The starting design is a 122-residue nanobody, modelled against a glutaredoxin-related protein from Pseudomonadota.

Starting design: QVQLVESGGGLVQAGGSLRLSCAASGLYLLILLRGWFRQAPGKEREFVAAIDSDGIIDYADSVKGRFTISRDNSKNTQYLQMNSLKPEDTAVYYCAAVGIELGPDRGMRMYWGQGTQVTVSS

Target: MSKPVLFFANLCPDTAPFVAELARLEVDYESVEIMSSMANFKRFLTLRDQHPAFEQAKGNGYIGIPALLWADEQVVLDIHQLKDIFG

Structure prediction before any mutation:
């Protein structure tokens, strides 16, 4: 129903390979660059504070991007899972 | 590694003022956003104020007009000036920063300070 939502930052070094994999898999998504506005940042933090997929990233000090929210409640942080979901 | 250390908390009477400071040390970090959050006992941590790298500022509605965030990039320090304090402002205040560490383990990180207690007596 709803499009996947990609939370990312242009300056994050993991963004380019993640976006390239989504493009290879022909995934259509809404782009939310979390550093481009406070609204985008707070939207991401709301998800990050509540979703268990971020627990490892939080524990290691990472903000947890790129993160793909899909099917309204599933979050993918691991680029290697994208082909299993969308391939 | 990068550490954020808050100072300036304490006990103050309602209507008073405090100025919080947060100094960053051990910095190999490109800072993209600086923020303040607070957590009262039994409550979730809440957003207070943030300033991004372009200087755009946002405040929680509950503190607008009373609190001012600022920064001094030459000292790697951010500040929260808190005026007209109310008992409801009583909380542990945490500074935060979002940035990219320079070096082999690059990635976007979010750092938190250990917190400083602010207590506003009625």
């Amino acid at each position: 129903m709803s499009k996947p939502v990609l939370f990312f930052a242009n300056l994050c070094p993991d963004t380019a390979p993640f976006v390239a994999e989504l493009a290879r898999l022909e995934v259509d998504y809404e782009s939310v660059e979390i550093m481009s506005s406070m609204a985008n940042f707070k939207r991401f933090l709301t998800l990050r504070d509540q979703h268990p997929a971020f627990e490892q990233a939080k524990g290691n000090g990472y903000i947890g991007i790129p993160a793909l929210l899909w099917a309204d409640e599933q979050v993918v942080l691991d680029i290697h899972q994208l082909k299993d979901i969308f391939g | 590694q990068v550490q954020l250390v808050e100072s300036g908390g304490g006990l103050v009477q309602a209507g008073g003022s405090l100025r919080l400071s947060c100094a960053a040390s051990g910095l190999y970090l490109l800072i993209l956003l600086r923020g303040w959050f607070r957590q009262a006992p039994g409550k979730e941590r809440e957003f207070v104020a943030a300033i991004d790298s372009d200087g755009i500022i946002d405040y929680a509605d509950s503190v607008k007009g009373r609190f001012t965030i600022s920064r001094d990039n030459s000292k790697n320090t951010q500040y929260l000036q808190m005026n007209s304090l109310k008992p409801e402002d009583t909380a542990v205040y945490y500074c935060a920063a979002v940035g990219i560490e320079l070096g082999p383990d690059r990635g976007m990180r979010m750092y938190w300070g250990q917190g400083t207690q602010v207590t506003v007596s009625s």

All structures and binding outcomes here are computational predictions, and none has been measured. Residues are numbered sequentially along each chain, not by an antibody scheme.

The binder's CDR3 lies along a target loop, with binder Met108 and Met110 making backbone hydrogen bonds to target Ile63 and Gly61, respectively. Nearby, binder Leu32, Leu33 and Val98 cover a hydrophobic patch formed by target Met35, Met38, Phe41 and Ile63. CDR2 also meets target Met38, while the binder's framework residues Phe37 and Phe47 rest against a target helix at Leu45 and Lys42.

Each variant is made from the best design so far, the incumbent, and compared with it.

## Variant 1: D105S and M110L

Q: In CDR3, Asp105 grazes target Tyr62, while Met110 sits against target Leu45 and Ile63. Do D105S and M110L together compromise predicted binding?

A: No, they are a predicted improvement, and both carry forward. Ser105 still only brushes target Tyr62. Leu110 keeps the backbone bond and the contact with target Ile63, and meets Arg48 instead of Leu45. Elsewhere, binder Phe47 gains target Met38 and binder Arg109 loses its packing against target Gly61. The less flexible leucine may suit this site, but neither edit is tested alone.

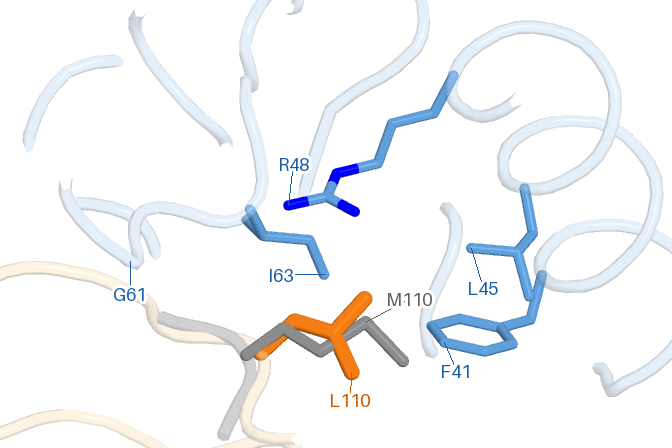
M110L, with the old side chain in gray, the new one in orange, and target Phe41, Leu45, Arg48, Gly61 and Ile63 in blue. In every panel, a dashed line is a polar contact in that particular model; the text follows the consensus of the predictions, so the two can differ.

## Variant 2: L32D and D58T

Q: Leu32 in CDR1 touches target Leu11 and Met35. Asp58 in CDR2 touches target Met38 and forms a salt bridge with Lys42. Do L32D and D58T strengthen the modelled hold on the target?

A: No, predicted binding gets much weaker, and the binder cannot be placed reliably. A charge beside hydrophobic residues could be responsible, as could the loss of the aspartate at 58.

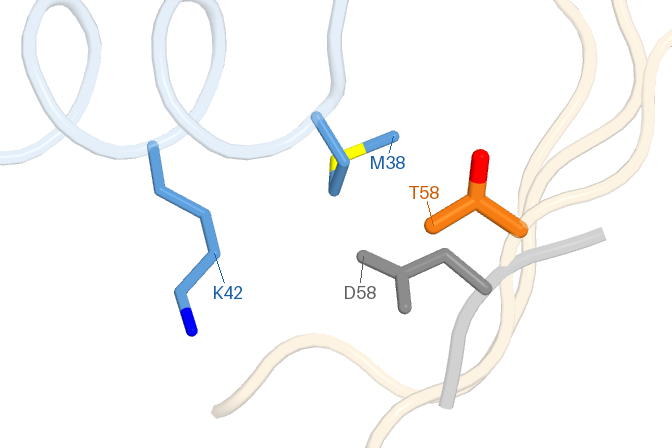
D58T beside target Met38 and Lys42.

## Variant 3: I100V

Q: Ile100 in CDR3 leans on target Leu11. What happens to binding in the I100V variant?

A: It is predicted to stay put, so the incumbent remains. Valine still reaches target Leu11, and binder Leu33 picks up target Met35. Isoleucine's extra carbon appears to add little.

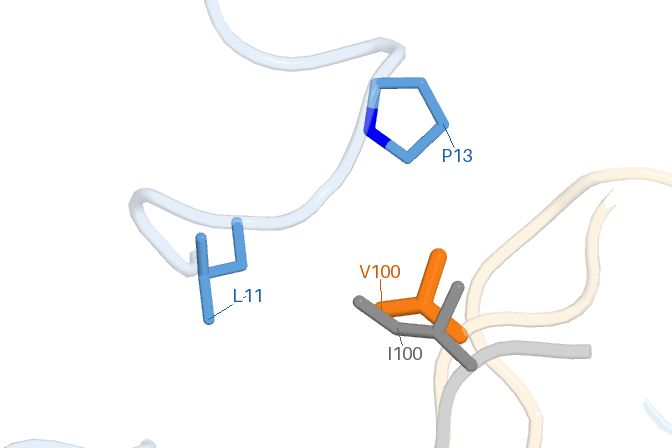
I100V with target Leu11 and Pro13.

## Variant 4: R109Y

Q: Arg109 in CDR3 lies against target Tyr62, hydrogen bonding to it and to the backbone of target Asn60. Is R109Y tolerated without loss of predicted affinity?

A: Yes, and computed affinity even improves, making this the incumbent. Tyr109 gives up the bond to target Asn60, keeps one to Tyr62, and packs against both Gly61 and Tyr62. A flat, rigid ring probably covers this stretch of loop better than a flexible arginine.

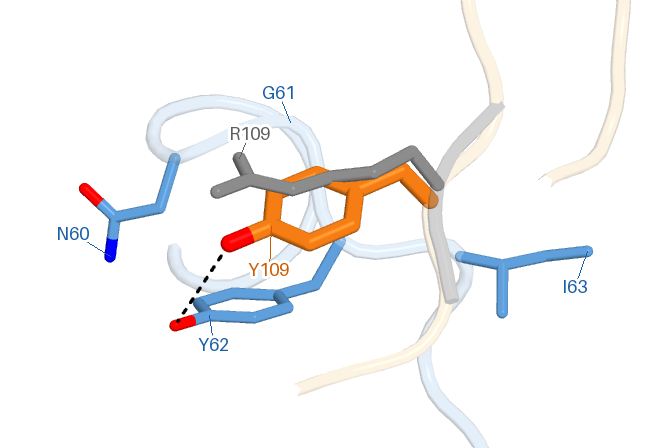
R109Y along the target loop from Asn60 to Ile63.

## Variant 5: Y109L

Q: Binder Tyr109 now covers target Gly61 and Tyr62, with a hydrogen bond to the latter. What happens to binding if we go with Y109L?

A: Predicted binding gets weaker, and tyrosine stays. Leucine touches target Tyr62 but loses Gly61 and the hydrogen bond, suggesting that hydrophobicity alone is not enough.

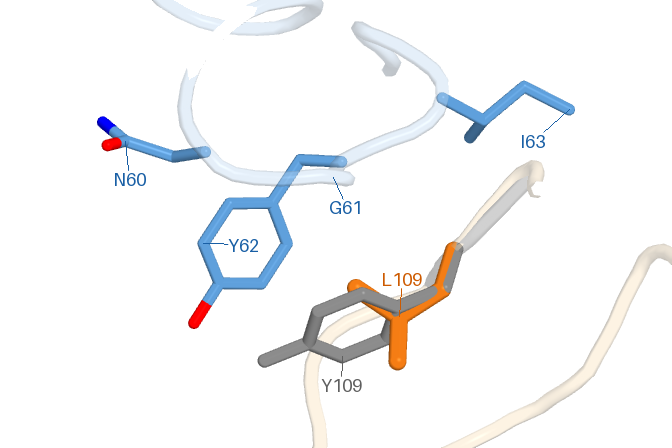
Y109L with target Asn60, Gly61, Tyr62 and Ile63.

## Variant 6: Y109Q

Q: Y109Q replaces the same ring, over target Gly61 and Tyr62, with a polar amide. Does it compromise modelled binding relative to the incumbent?

A: Yes, the predicted loss is large. Glutamine touches both target residues, but without the hydrogen bond. Losing the aromatic face may matter, though the contacts do not explain why it fares worse than leucine.

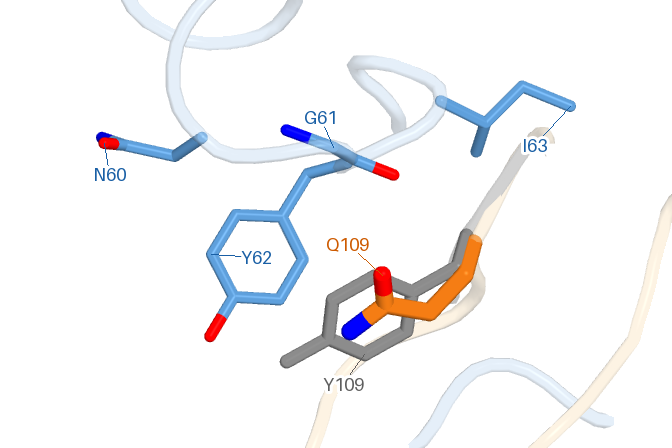
Y109Q next to target residues Asn60 through Ile63.

## Variant 7: D58M and L110V

Q: In the incumbent, Asp58 touches target Met38, while Leu110 meets target Ile63 and bonds to the Gly61 backbone. Do D58M and L110V strengthen the predicted grip?

A: No, computed binding gets far weaker. Met58 touches target Met38 and Lys42, and Val110 retains leucine's contacts. Those contacts do not account for the drop, and this pair alone cannot tell us which edit causes it.

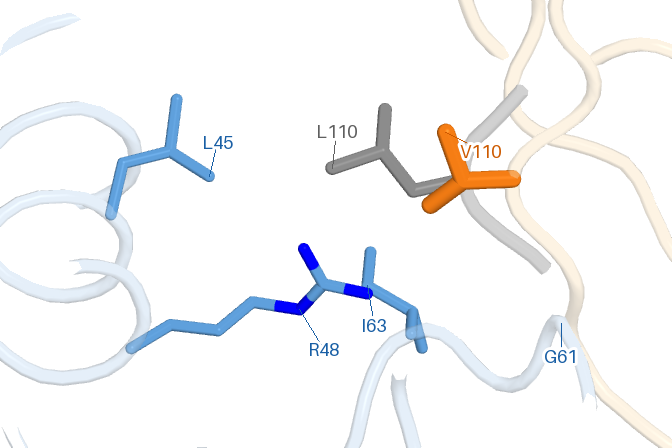
L110V among target Leu45, Arg48, Gly61 and Ile63.

## Variant 8: V98S

Q: Val98 in CDR3 nestles among target Met35, Phe41 and Ile63. What happens to binding in the V98S variant?

A: It is expected to fall sharply, and no dependable bound structure emerges. A small, polar serine would probably leave this hydrophobic patch poorly filled and its own hydroxyl without a partner.

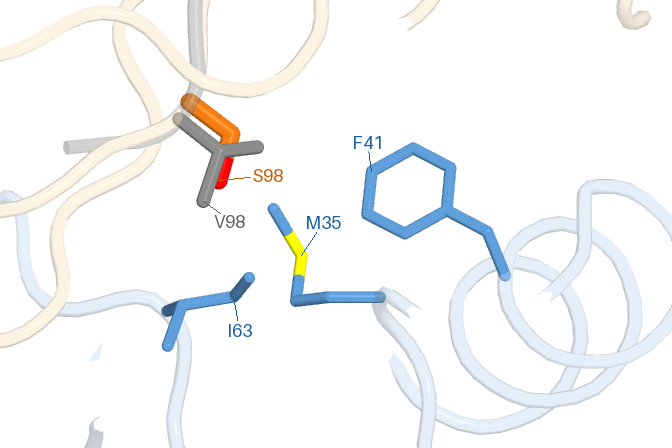
V98S with target Met35, Phe41 and Ile63.

## Variant 9: L32A

Q: Binder Leu32 rests on target Met35. Is L32A tolerated without loss of computed affinity?

A: Yes, predicted affinity is about unchanged, and the incumbent keeps its place. Alanine only skims target Leu11 and Met35, so leucine's bulk seems dispensable. The loss in variant 2 therefore more likely reflects the charge at 32, the edit at 58, or both.

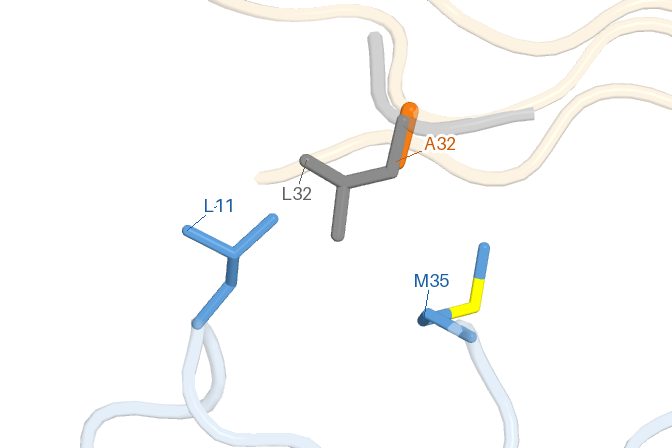
L32A near target Leu11 and Met35.

## Variant 10: D52T

Q: Asp52 in CDR2 touches target Met38 in the starting design but has no consistent partner in the incumbent. What happens to binding if we go with D52T?

A: Very little, according to the prediction, and the edit is not kept. Threonine finds no lasting contact either, which may explain the indifference. Binder Val98 loses touch with target Met35 at no evident cost.

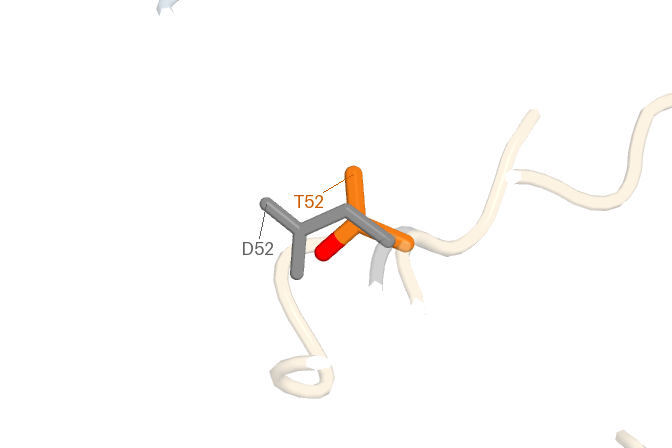
D52T on the binder, with no target residue close enough to draw.

## Variant 11: V98W

Q: V98W puts a large ring where binder Val98 meets target Met35, Phe41 and Ile63. Does it compromise predicted binding?

A: Yes, modelled binding suffers severely, and the binder's placement becomes uncertain. Tryptophan is probably too big. Together with the serine result, this suggests a site that needs a side chain both hydrophobic and compact.

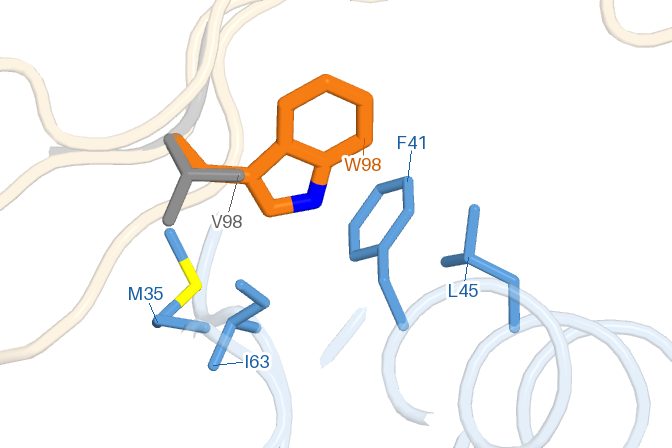
V98W with target Met35, Phe41, Leu45 and Ile63.

## Variant 12: E101D and Y109H

Q: Glu101 in CDR3 has no regular target contact, while Tyr109 covers target Gly61 and Tyr62. Do E101D and Y109H strengthen the modelled hold?

A: No, predicted binding stays roughly where it is, and neither edit is adopted. His109 covers the same residues and hydrogen bonds to the target's Gly61 backbone instead of Tyr62. Assuming E101D does little, another aromatic ring can apparently stand in for tyrosine.

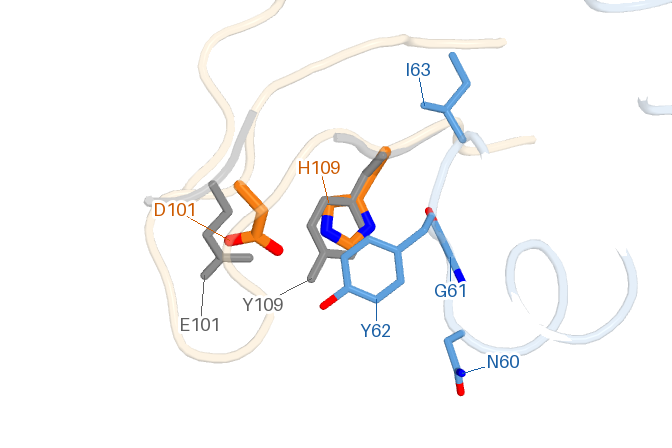
Y109H and E101D, with target Asn60 through Ile63.

## Variant 13: M108S

Q: Met108 in CDR3 reaches among target Ala9, Cys12, Met35, Ile63 and Ile65, and bonds to the Ile63 backbone. What happens to binding in the M108S variant?

A: It is predicted to drop steeply, leaving no trustworthy model of the complex. Serine could in principle keep the backbone bond, but is probably too short and polar to fill this largely hydrophobic pocket.

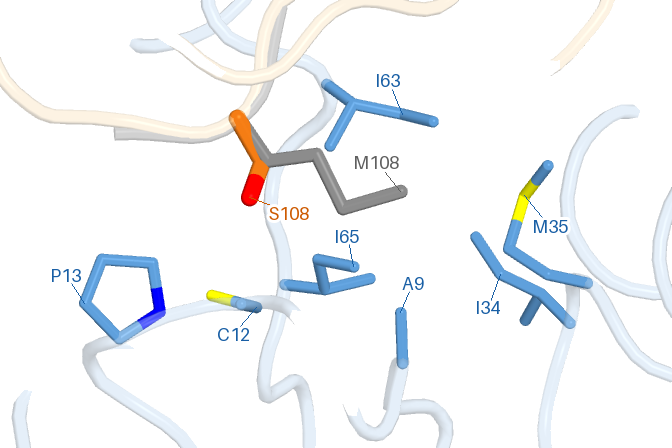
M108S amid target residues including Ala9, Cys12, Met35, Ile63 and Ile65.

## Variant 14: L110V

Q: Binder Leu110 contacts target Ile63 and bonds to the Gly61 backbone. Is L110V alone tolerated without loss of predicted affinity?

A: No, much of the computed affinity is lost, so this edit is enough to account for variant 7. Both contacts survive and offer no explanation. Valine is shorter and branches closer to the backbone, so it may fill the space less well.

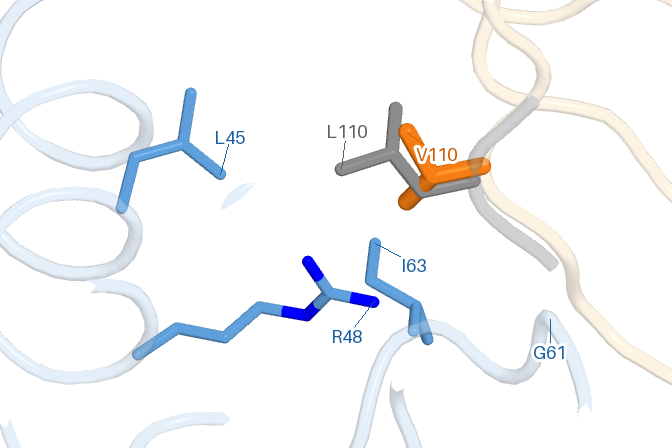
L110V beside target Leu45, Arg48, Gly61 and Ile63.

## Variant 15: D58W and L110Y

Q: Binder Asp58 lies against target Met38, and binder Leu110 against target Ile63. What happens to binding if we go with D58W and L110Y?

A: Predicted binding gets much weaker, with no convincing bound arrangement. Two bulky rings may crowd the interface, but their effects cannot be separated here.

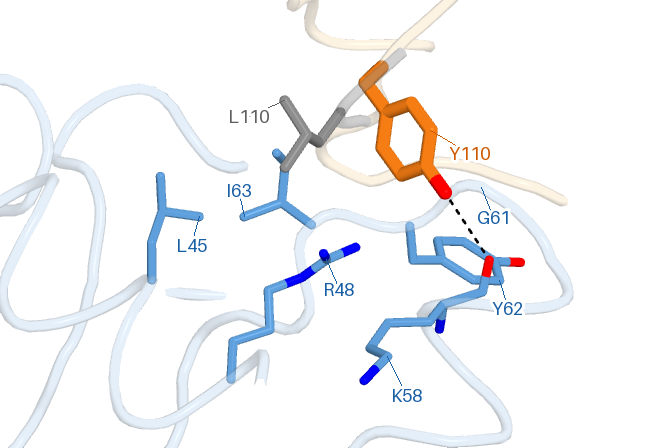
L110Y with target Leu45, Arg48, Lys58 and Gly61 through Ile63.

## Variant 16: L110Y

Q: L110Y alone replaces the binder leucine beside target Gly61 and Ile63. Does it compromise computed binding relative to the incumbent?

A: Yes, predicted binding weakens, though less than with D58W alongside. Tyr110 keeps the backbone bond and reaches target Phe41, Leu45 and Ile63. However, binder Phe37 loses target Leu45, and binder Val98 loses target Ile63. The ring seems to gain contacts at its neighbours' expense.

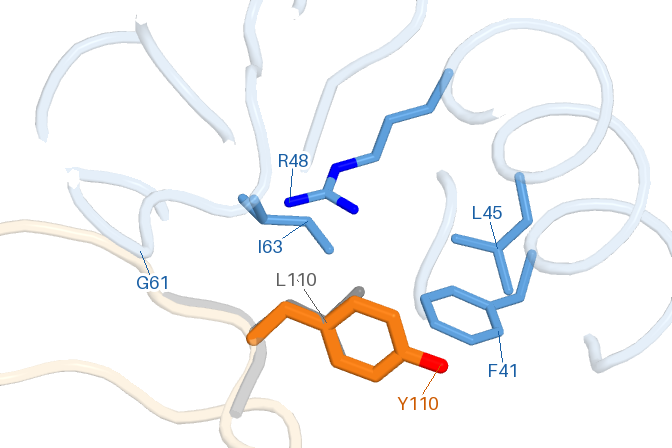
L110Y among target Phe41, Leu45, Arg48, Gly61 and Ile63.

## Variant 17: R106G

Q: Arg106 in CDR3 lies on target Pro13, hydrogen bonds to its backbone, and forms a salt bridge with target Asp14. Does R106G strengthen the predicted hold?

A: Yes, modelled binding strengthens, and this becomes the incumbent. Gly106 retains only a glancing contact with target Pro13, while binder framework residue Trp112 gains target Leu45. The local contacts do not explain the gain. Glycine may let the loop relax so that the binder seats better.

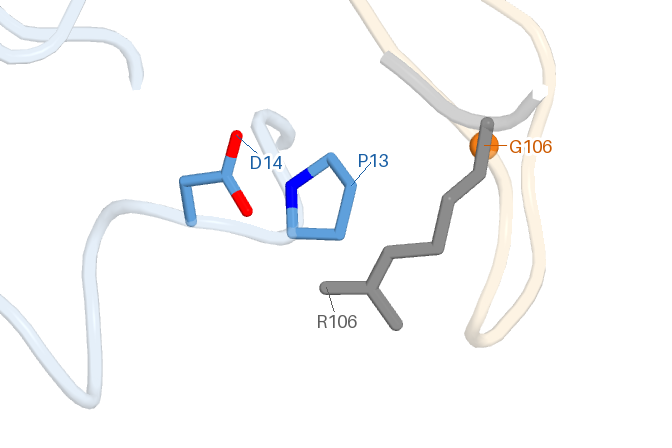
R106G beside target Pro13 and Asp14.

## Variant 18: Y109L and L110T

Q: Binder Tyr109 covers target Gly61 and Tyr62. Binder Leu110 meets target Arg48 and Ile63 and bonds to the Gly61 backbone. What happens to binding in the variant with Y109L and L110T?

A: It is expected to fall a long way, and the binding geometry is unresolved. Both edits plausibly contribute: Y109L is unfavorable on an earlier incumbent, and threonine shares valine's short, branched shape.

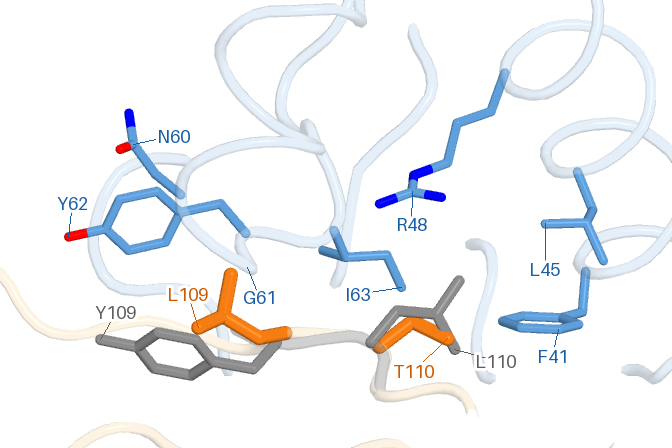
L110T and Y109L laid onto the earlier design's pose, with target Phe41, Leu45, Arg48 and Asn60 through Ile63.

## The final design

The best design is variant 17, carrying D105S, R106G, R109Y and M110L. Its interface is confidently modelled, and its predicted binding is far better than the starting design's.

Final sequence: QVQLVESGGGLVQAGGSLRLSCAASGLYLLILLRGWFRQAPGKEREFVAAIDSDGIIDYADSVKGRFTISRDNSKNTQYLQMNSLKPEDTAVYYCAAVGIELGPSGGMYLYWGQGTQVTVSS

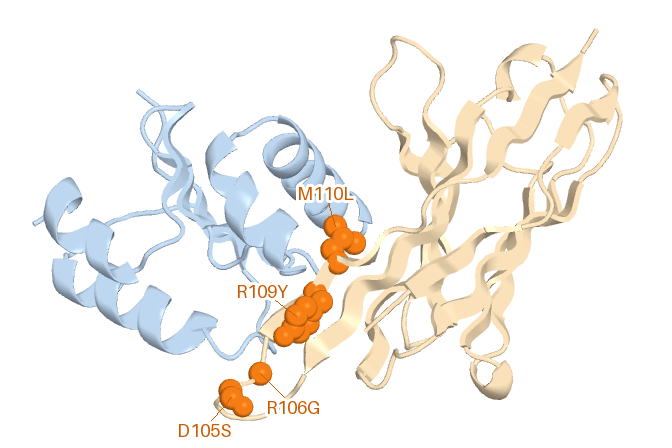
The final complex, with the target in pale blue, the binder in pale orange, and side chains that differ from the start as orange spheres.

## What this target wants

The predictions favor a CDR3 that pairs its backbone with target Gly61 and Ile63 and surrounds those bonds with well-fitted side chains. On the binder, that means a compact hydrophobe such as valine at 98, a long one such as methionine at 108, and leucine at 110. Position 109 prefers an aromatic ring, tyrosine or probably histidine, over target Gly61 and Tyr62. At 106, glycine is favored over arginine despite the lost salt bridge.

Binder Leu33, Phe37, Phe47 and Trp112 add packing against the target helix, and binder Arg45 pairs with target Asp49, though no edit tests them. The binder edits L32A, D52T, I100V and apparently E101D make little predicted difference.

The predictions argue against serine at 98 or 108, oversized rings at 98 or 110, short branched residues at 110, and leucine or glutamine at 109. Here, a side chain's fit appears to matter more than how many target residues it touches.